A serine, the one that gives SGNH hydrolases the first letter of their name, lay within the site studied here. The target was an SGNH hydrolase-type esterase domain-containing protein from Primorskyibacter, possibly just one domain of it, and the binder was a helical minibinder of 82 residues.

Target sequence: MPIDALVIGDSHSRALRSGCNANGLKIQGFSASGTNWIDQTLRFDRKRGLRSTTNRGMNRRFDKIAEAVGVENIFDTGAPALISLFNLGRLSGGFSWHNHHVPEEDDRDADALHVSPAFLRDYVLEQRRFQLGLMKRISVRSKVCIVAPPPINPSPASRAMRRILCESVRDMKLPLVDPLDFMEDGTVSLPPEHIHEDGRHGNDAYGTWLVGHMIAAGAIPKSGASDAA

Starting binder: GFEEIKDKMIKLAKEALAMTDNEEIKRMLKRLIKVLEKSKDFDDAAEHAEDQLDHLIDLLKKHGYYEAAKLLEKILKMIRNN

Predicted structure:
Amino acid sequence: MPIDALVIGDSHSRALRSGCNANGLKIQGFSASGTNWIDQTLRFDRKRGLRSTTNRGMNRRFDKIAEAVGVENIFDTGAPALISLFNLGRLSGGFSWHNHHVPEEDDRDADALHVSPAFLRDYVLEQRRFQLGLMKRISVRSKVCIVAPPPINPSPASRAMRRILCESVRDMKLPLVDPLDFMEDGTVSLPPEHIHEDGRHGNDAYGTWLVGHMIAAGAIPKSGASDAA
Amino acid sequence: GFEEIKDKMIKLAKEALAMTDNEEIKRMLKRLIKVLEKSKDFDDAAEHAEDQLDHLIDLLKKHGYYEAAKLLEKILKMIRNN
Repeated sequence: MPIDALVIGDSHSRALRSGCNANGLKIQGFSASGTNWIDQTLRFDRKRGLRSTTNRGMNRRFDKIAEAVGVENIFDTGAPALISLFNLGRLSGGFSWHNHHVPEEDDRDADALHVSPAFLRDYVLEQRRFQLGLMKRISVRSKVCIVAPPPINPSPASRAMRRILCESVRDMKLPLVDPLDFMEDGTVSLPPEHIHEDGRHGNDAYGTWLVGHMIAAGAIPKSGASDAA
Repeated sequence: GFEEIKDKMIKLAKEALAMTDNEEIKRMLKRLIKVLEKSKDFDDAAEHAEDQLDHLIDLLKKHGYYEAAKLLEKILKMIRNN
């Protein structure tokens, strides 16, 4: 069955999927928490697209997508992939020096998070090397549109990390939708009516708003073969 | 099936709730329990609970509630293995 988009990614893709449906797009999609999108447990699979070594439910959902569209590899649908993979919340909370694995909480004390811009950039890009690489690898097989997560009452560090990831996607020459581009200049955070009750995600209204703007801007790639070589 | 495993997941979440004195974490655990109670199948549970579980596990560890975190890790594994 033909679709207008394949929507995949971390938990921020839930609002994107909801917004696609609300705007009348036919989609297939899958959302999983950011800890599923790591090189320790996720494999790029030539035959099927993606395979998790530890999450059978994720693999079942990939298989359901492939069956529903009538393809073997989920990136062969002919539709663009809308991808949310920044996992920004865990990134900004994981800035910690203790015992190598204790994430640092966002600290309202500026002295606790005072690192050079160059160091912050290197940290962010290293922490998201696999996710950025995955976006690039998918782009070889399918048209893609990378969708940045919305800012939600962000710390200065979270704002800087979000900017770094957006810049990296642009540097890879991948299409990027940044929700801030559809908002008034100087906007720092989503308005409360677009924030989910968990305080950590955009809600359905945000998704409807975002996808509406994406359609109006022509930001969703047309169906067809990948733009990348 | 799912209903039997769902009952186990809810029981584990309630046990974790009983182990914590932090009010914010308790509210989040109660919200998780409600999400699990409303879940219709494993895909629905994964859709609505997995991210909350990941977040709560991290918070529990940071606050020293290591046994409660292990209970939630069991829930997450049940969702991911089915």

All structures and changes in binding were computed, and none was measured. Each candidate was made from the best design so far, called the parent, and compared with it. Swaps always refer to binder residues.

## Candidate 1: position 51

Asp51→Asn altered a residue in the binder's third helix that hydrogen-bonded to that serine, the target's Ser11, and formed a salt bridge with its Arg200. Predicted binding was weaker. Asparagine kept the serine bond but lost the salt bridge, suggesting that the charge mattered.

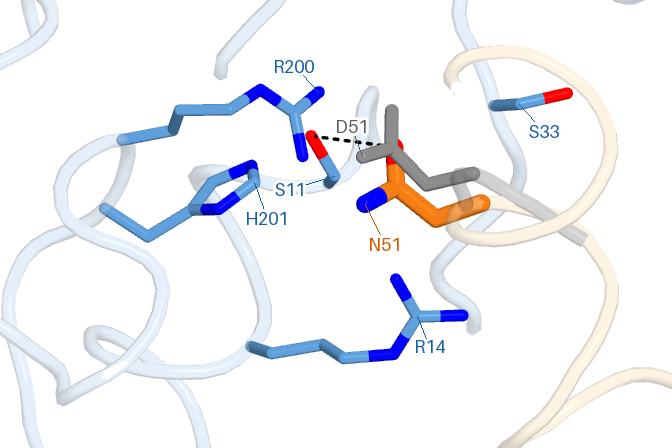
Asp51→Asn near target Ser11 and Arg200, with the old side chain gray, the new one orange and target residues blue. The close-ups each come from a single predicted structure, whose polar contacts are dashed; the description keeps to bonds found in a majority of the models.

## Candidate 2: position 80

Arg80→Lys changed a fourth-helix residue that hydrogen-bonded to the target's Ser33, Thr35 and Asn36. Predicted binding stayed about the same, and arginine remained. Lysine lost the Ser33 and Thr35 bonds but still met Asn36, Asn55 and the backbone of Arg56 and Gly57, which apparently sufficed.

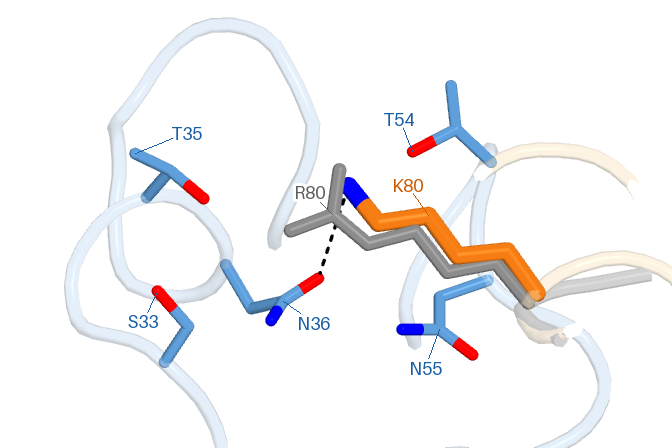
Arg80→Lys beside target Ser33, Thr35, Asn36 and Asn55.

## Candidate 3: positions 46, 50 and 54

Ala46→Phe + Glu50→Lys + Asp54→Glu replaced an alanine that grazed the target's Arg61 and acids bonded to its Ser33, Asn36 and Thr35. Predicted binding was far weaker. The binder could not be placed reliably, so added bulk and reversed charge were both only suspects.

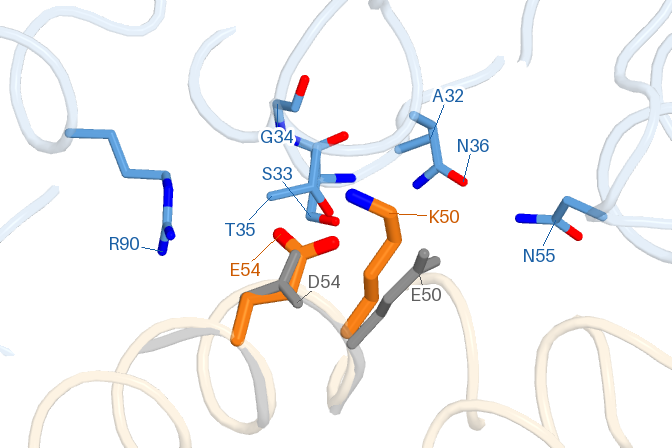
Glu50→Lys + Asp54→Glu laid onto the parent's pose, near target Ser33, Thr35 and Asn36.

## Candidate 4: positions 43, 46 and 55

In the parent of Asp43→Tyr + Ala46→Leu + His55→Asp, Asp43 formed salt bridges with the target's Arg60, Arg61 and Lys64, Ala46 brushed Arg61, and His55 rested against Arg200. The candidate had much weaker predicted binding and no dependable pose. Removing the acid from that basic cluster was one plausible cause.

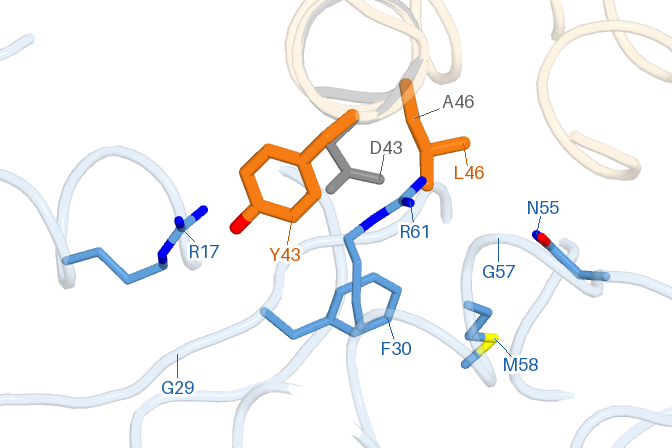
Asp43→Tyr + Ala46→Leu laid onto the parent's pose, near target Arg17, Phe30 and Arg61.

## Candidate 5: positions 51 and 54

Asp51→Ala + Asp54→Glu changed the acid facing the target's Ser11 and Arg200 and the one facing its Ser33 and Thr35. Predicted binding weakened. Glu54 kept its hydrogen bonds, while Ala51 hardly reached the target. This fitted a need for charge at 51, though the swaps were not separated.

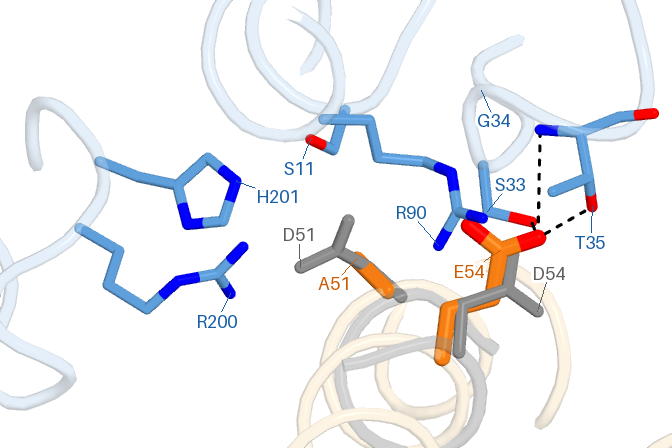
Asp51→Ala + Asp54→Glu near target Ser11, Ser33, Thr35 and Arg200.

## Candidate 6: positions 43 and 47

Asp43→Trp + Glu47→Asn replaced the acid at the basic cluster and another that paired with the target's Arg17 and lay against its Arg14. Predicted binding became far weaker, and placement was uncertain. Neutral side chains probably complemented this positive surface poorly.

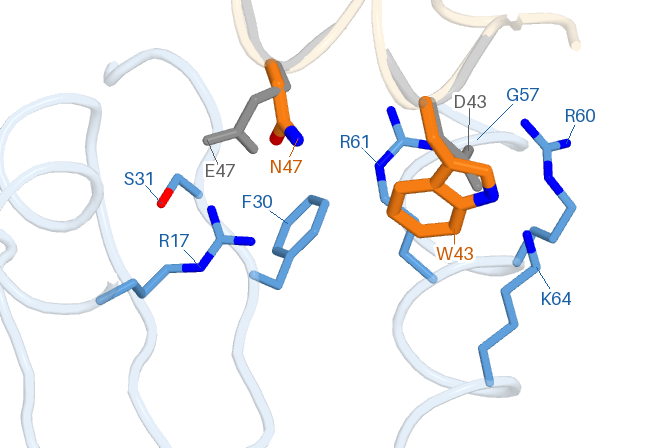
Asp43→Trp + Glu47→Asn laid onto the parent's pose, near target Arg17, Arg60, Arg61 and Lys64.

## Candidate 7: positions 43, 46 and 50

Asp43→Leu + Ala46→Gly + Glu50→Met changed residues facing the basic cluster and the target's Ser33 and Asn36. Much weaker binding was predicted, with no trustworthy pose. Hydrophobic side chains could not replace the acids' polar bonds, and glycine may also have loosened the helix.

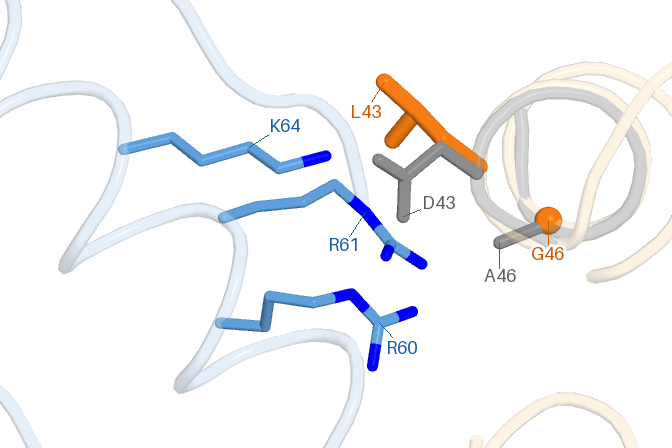
Asp43→Leu + Ala46→Gly laid onto the parent's pose, near target Arg60, Arg61 and Lys64.

## Candidate 8: positions 50 and 62

Glu50→Trp + Lys62→Gln replaced the acid bonded to the target's Ser33 and Asn36 and a lysine that skimmed its Gly93. Predicted binding was weaker by a wide margin. Trp50 bonded to Ser33 and Thr35, the binder's Arg80 lost its Thr35 bond, and Gln62 made no lasting contact. The large ring may have crowded this polar patch.

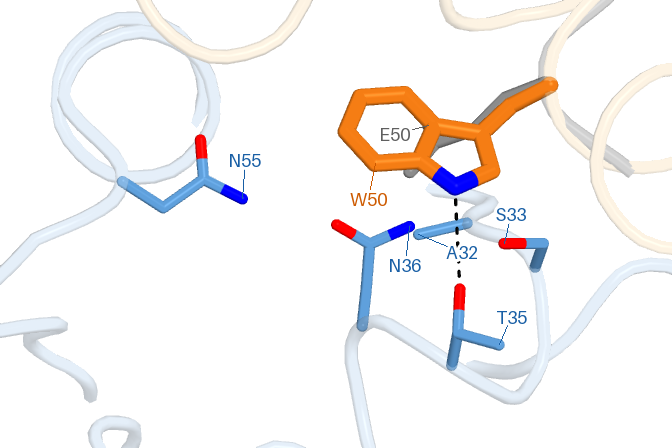
Glu50→Trp beside target Ser33, Thr35 and Asn36.

## Candidate 9: positions 47, 62 and 82

Glu47→Arg + Lys62→Gln + Asn82→Gln altered the partner of the target's Arg17, the lysine near Gly93, and the terminal residue, which made a backbone bond with Arg60. The result was far weaker predicted binding, without a reliable pose. An arginine facing Arg14 and Arg17 would probably have been repelled.

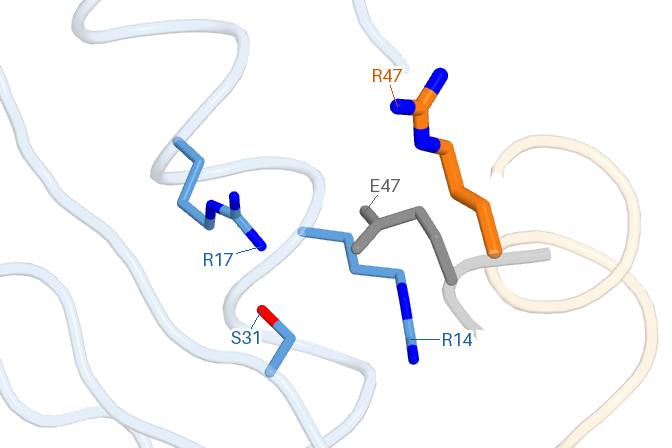
Glu47→Arg near target Arg14, Arg17 and Ser31.

## Candidate 10: position 54

Asp54→Trp alone replaced the acid bonded to the target's Ser33 and Thr35. Predicted binding was far weaker, and no convincing complex emerged. A bulky ring, unable to accept hydrogen bonds as a carboxylate does, apparently suited these hydroxyls poorly.

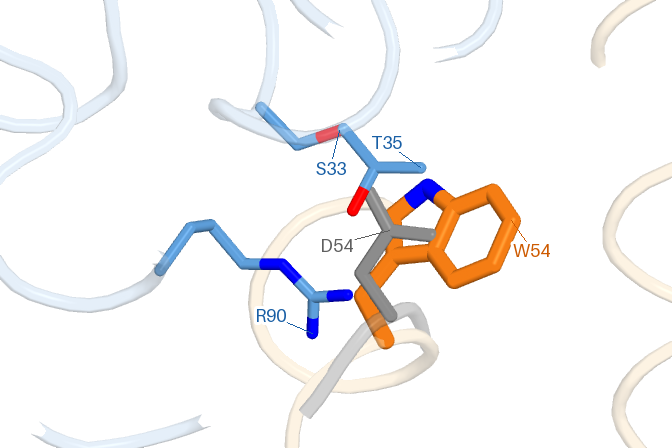
Asp54→Trp near target Ser33, Thr35 and Arg90.

## Candidate 11: positions 47 and 48

Glu47→Asp + His48→Tyr changed the acid at the target's Arg14 and Arg17 and a histidine with no persistent contact. Predicted binding was stronger, and this became the parent. Asp47 kept the Arg17 salt bridge, added one to Arg61 and made a backbone bond with Arg14, while Tyr48 lay against Arg14. Aromatic rings pair well with arginine, but either swap could have supplied the gain.

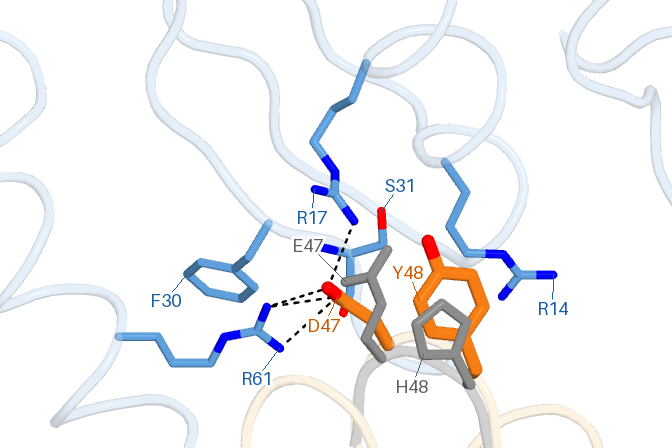
Glu47→Asp + His48→Tyr near target Arg14, Arg17 and Arg61.

## Candidate 12: position 42

Phe42→Trp enlarged a third-helix residue that only brushed the target's Arg60. Stronger binding was predicted, and the swap was carried forward. Trp42 made a backbone bond with Arg61 and the binder's Asp54 gained a salt bridge to Arg90, although Asp47 lost its Arg61 and Arg14 bonds. A small shift in seating may have helped, but the contacts gave no clear explanation.

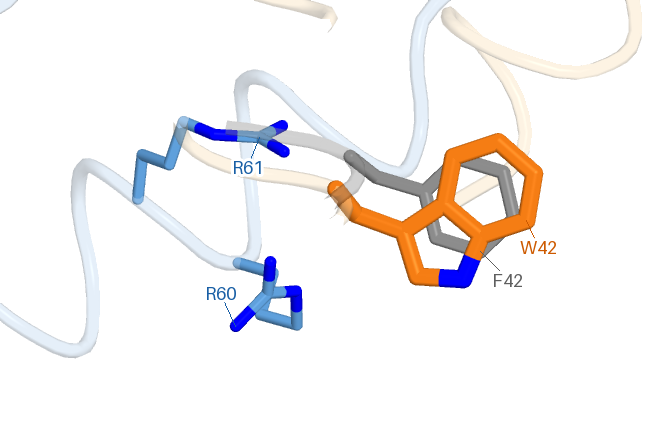
Phe42→Trp beside target Arg60 and Arg61.

## Candidate 13: position 80

Arg80→Asp reversed the charge of a residue now touching the target's Thr35, Asn55, Arg56 and Gly57. This made predicted binding much weaker. Aspartate bonded to Asn55 but lost Thr35 and the Arg56 backbone bond. Since lysine had been tolerated, length, positive charge or both seemed to matter.

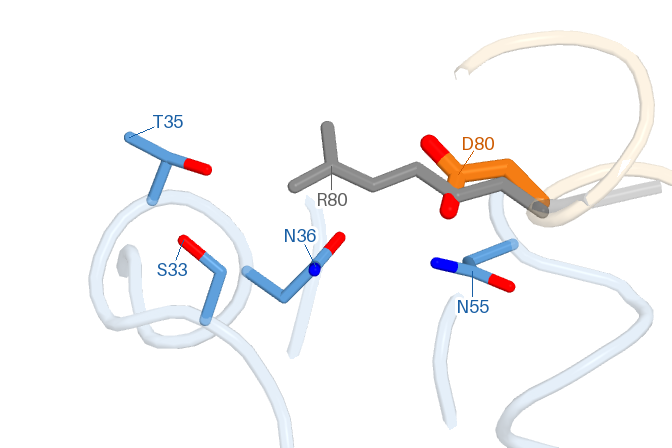
Arg80→Asp near target Thr35, Asn36 and Asn55.

## Candidate 14: positions 48, 55 and 82

Tyr48→Glu + His55→Glu + Asn82→Tyr replaced residues touching the target's Arg14, Arg200 and Arg60, respectively. Predicted binding was far weaker, with no credible pose to explain it. Adding acids near arginines was evidently no guarantee, and the lost rings may have provided useful packing.

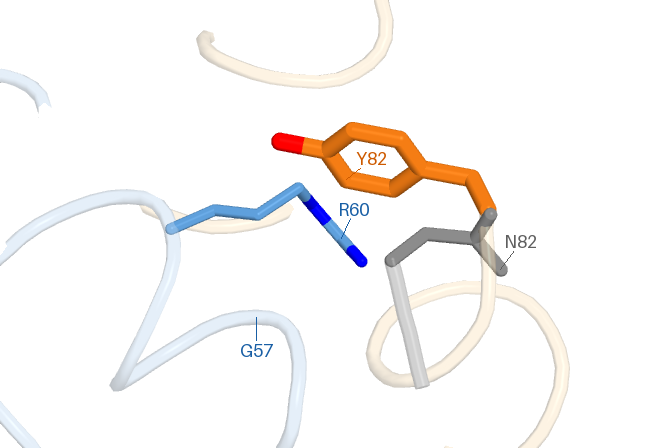
Asn82→Tyr near target Gly57 and Arg60.

## Candidate 15: positions 47 and 82

Asp47→Ser + Asn82→Asp changed the partner of the target's Arg17 and the terminal residue at its Arg60. The pair gave much weaker predicted binding. Asp82 gained salt bridges to Arg60 and Arg61, but Ser47 merely leaned on Arg14. The binder's Asp43 lost Lys64 and picked up Arg14 and Arg17, and Asp51 lost its Ser11 bond, suggesting that the helix had slipped.

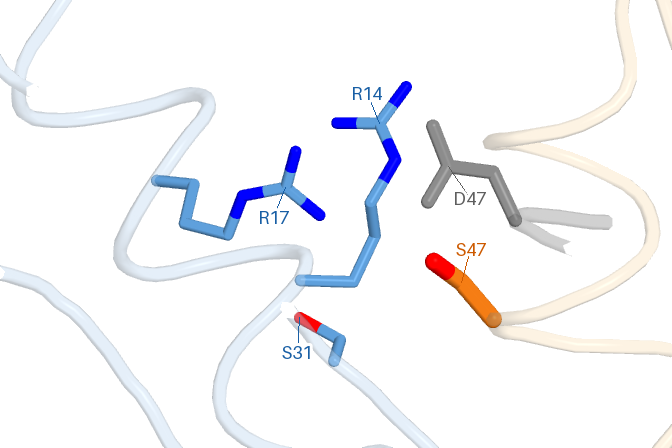
Asp47→Ser near target Arg14, Arg17 and Ser31.

## Candidate 16: positions 31, 34 and 53

Arg31→Ile + Lys34→Arg + Leu53→Ala altered a second-helix arginine lying against the target's Asp198 and two residues without stable target contacts. Predicted binding grew stronger, making this the new parent. Ile31 nestled against Glu197 and Asp198, Arg34 formed a salt bridge with Glu197, and the binder's Arg27 and Met28 joined in. Ala53 still made no lasting contact. Broader coverage of this acidic loop probably helped, though no swap was tested alone.

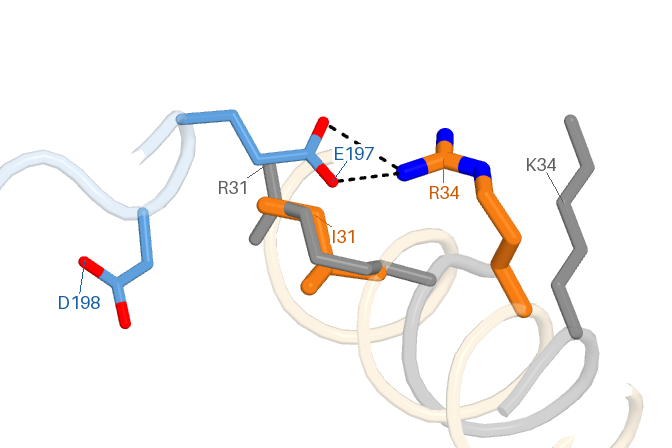
Arg31→Ile + Lys34→Arg beside target Glu197 and Asp198.

## Candidate 17: positions 48, 50 and 54

Tyr48→Trp + Glu50→Tyr + Asp54→Glu changed the ring at the target's Arg14 and the acids around its Ser33. Predicted binding was far weaker. Trp48 additionally reached His196 and His201, but Tyr50 lost the hydrogen bonds to Ser33 and Asn36, and Glu54 held only Thr35, giving up Arg90. Extra packing apparently could not offset the disrupted polar network.

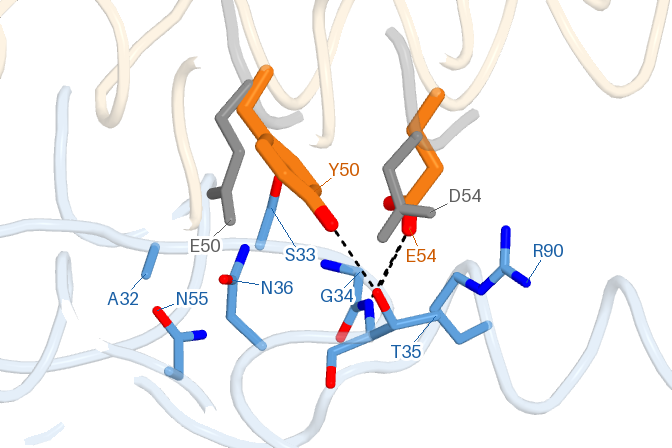
Glu50→Tyr + Asp54→Glu near target Ser33, Thr35, Asn36 and Arg90.

## What the target wanted

Candidate 16 was the best overall, with far stronger predicted binding than the start and a confidently modelled interface. It carried Arg31→Ile + Lys34→Arg + Phe42→Trp + Glu47→Asp + His48→Tyr + Leu53→Ala.

Final binder: GFEEIKDKMIKLAKEALAMTDNEEIKRMLKILIRVLEKSKDWDDAADYAEDQADHLIDLLKKHGYYEAAKLLEKILKMIRNN

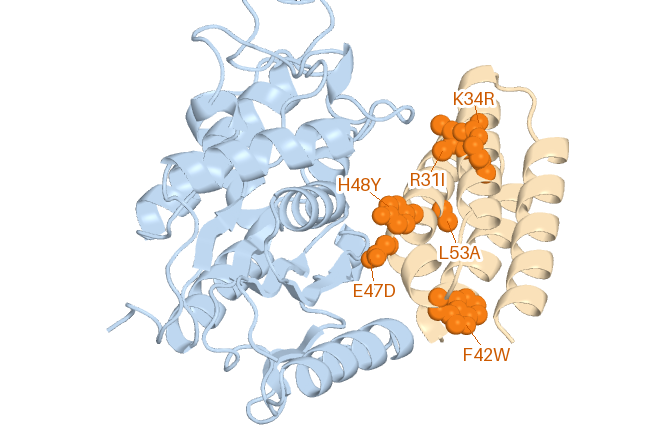
The whole final complex, target pale blue and binder pale orange, with side chains that differ from the start as orange spheres.

The predictions favored a stripe of acids along the binder's third helix: Asp43 for the target's Arg60, Arg61 and Lys64, Asp47 for Arg17 and Arg61, Glu50 for Ser33 and Asn36, Asp51 for Ser11 and Arg200, and Asp54 for Ser33, Thr35 and Arg90. Only 51 and 54 were tested singly, so the evidence for the others came from combined swaps.

Around that stripe, they favored Tyr48 against Arg14, a long basic side chain at 80, and tryptophan at 42, although its target contact did not persist. On the second helix, Ile31 and Arg34 suited the target's Glu197 and Asp198 loop as part of a combined change.

The changes to avoid, by these predictions, were neutralizing or reversing the stripe's acids, putting large rings at 50 or 54, and placing aspartate at 80. Aromatic additions fared better beside the acids than in place of them.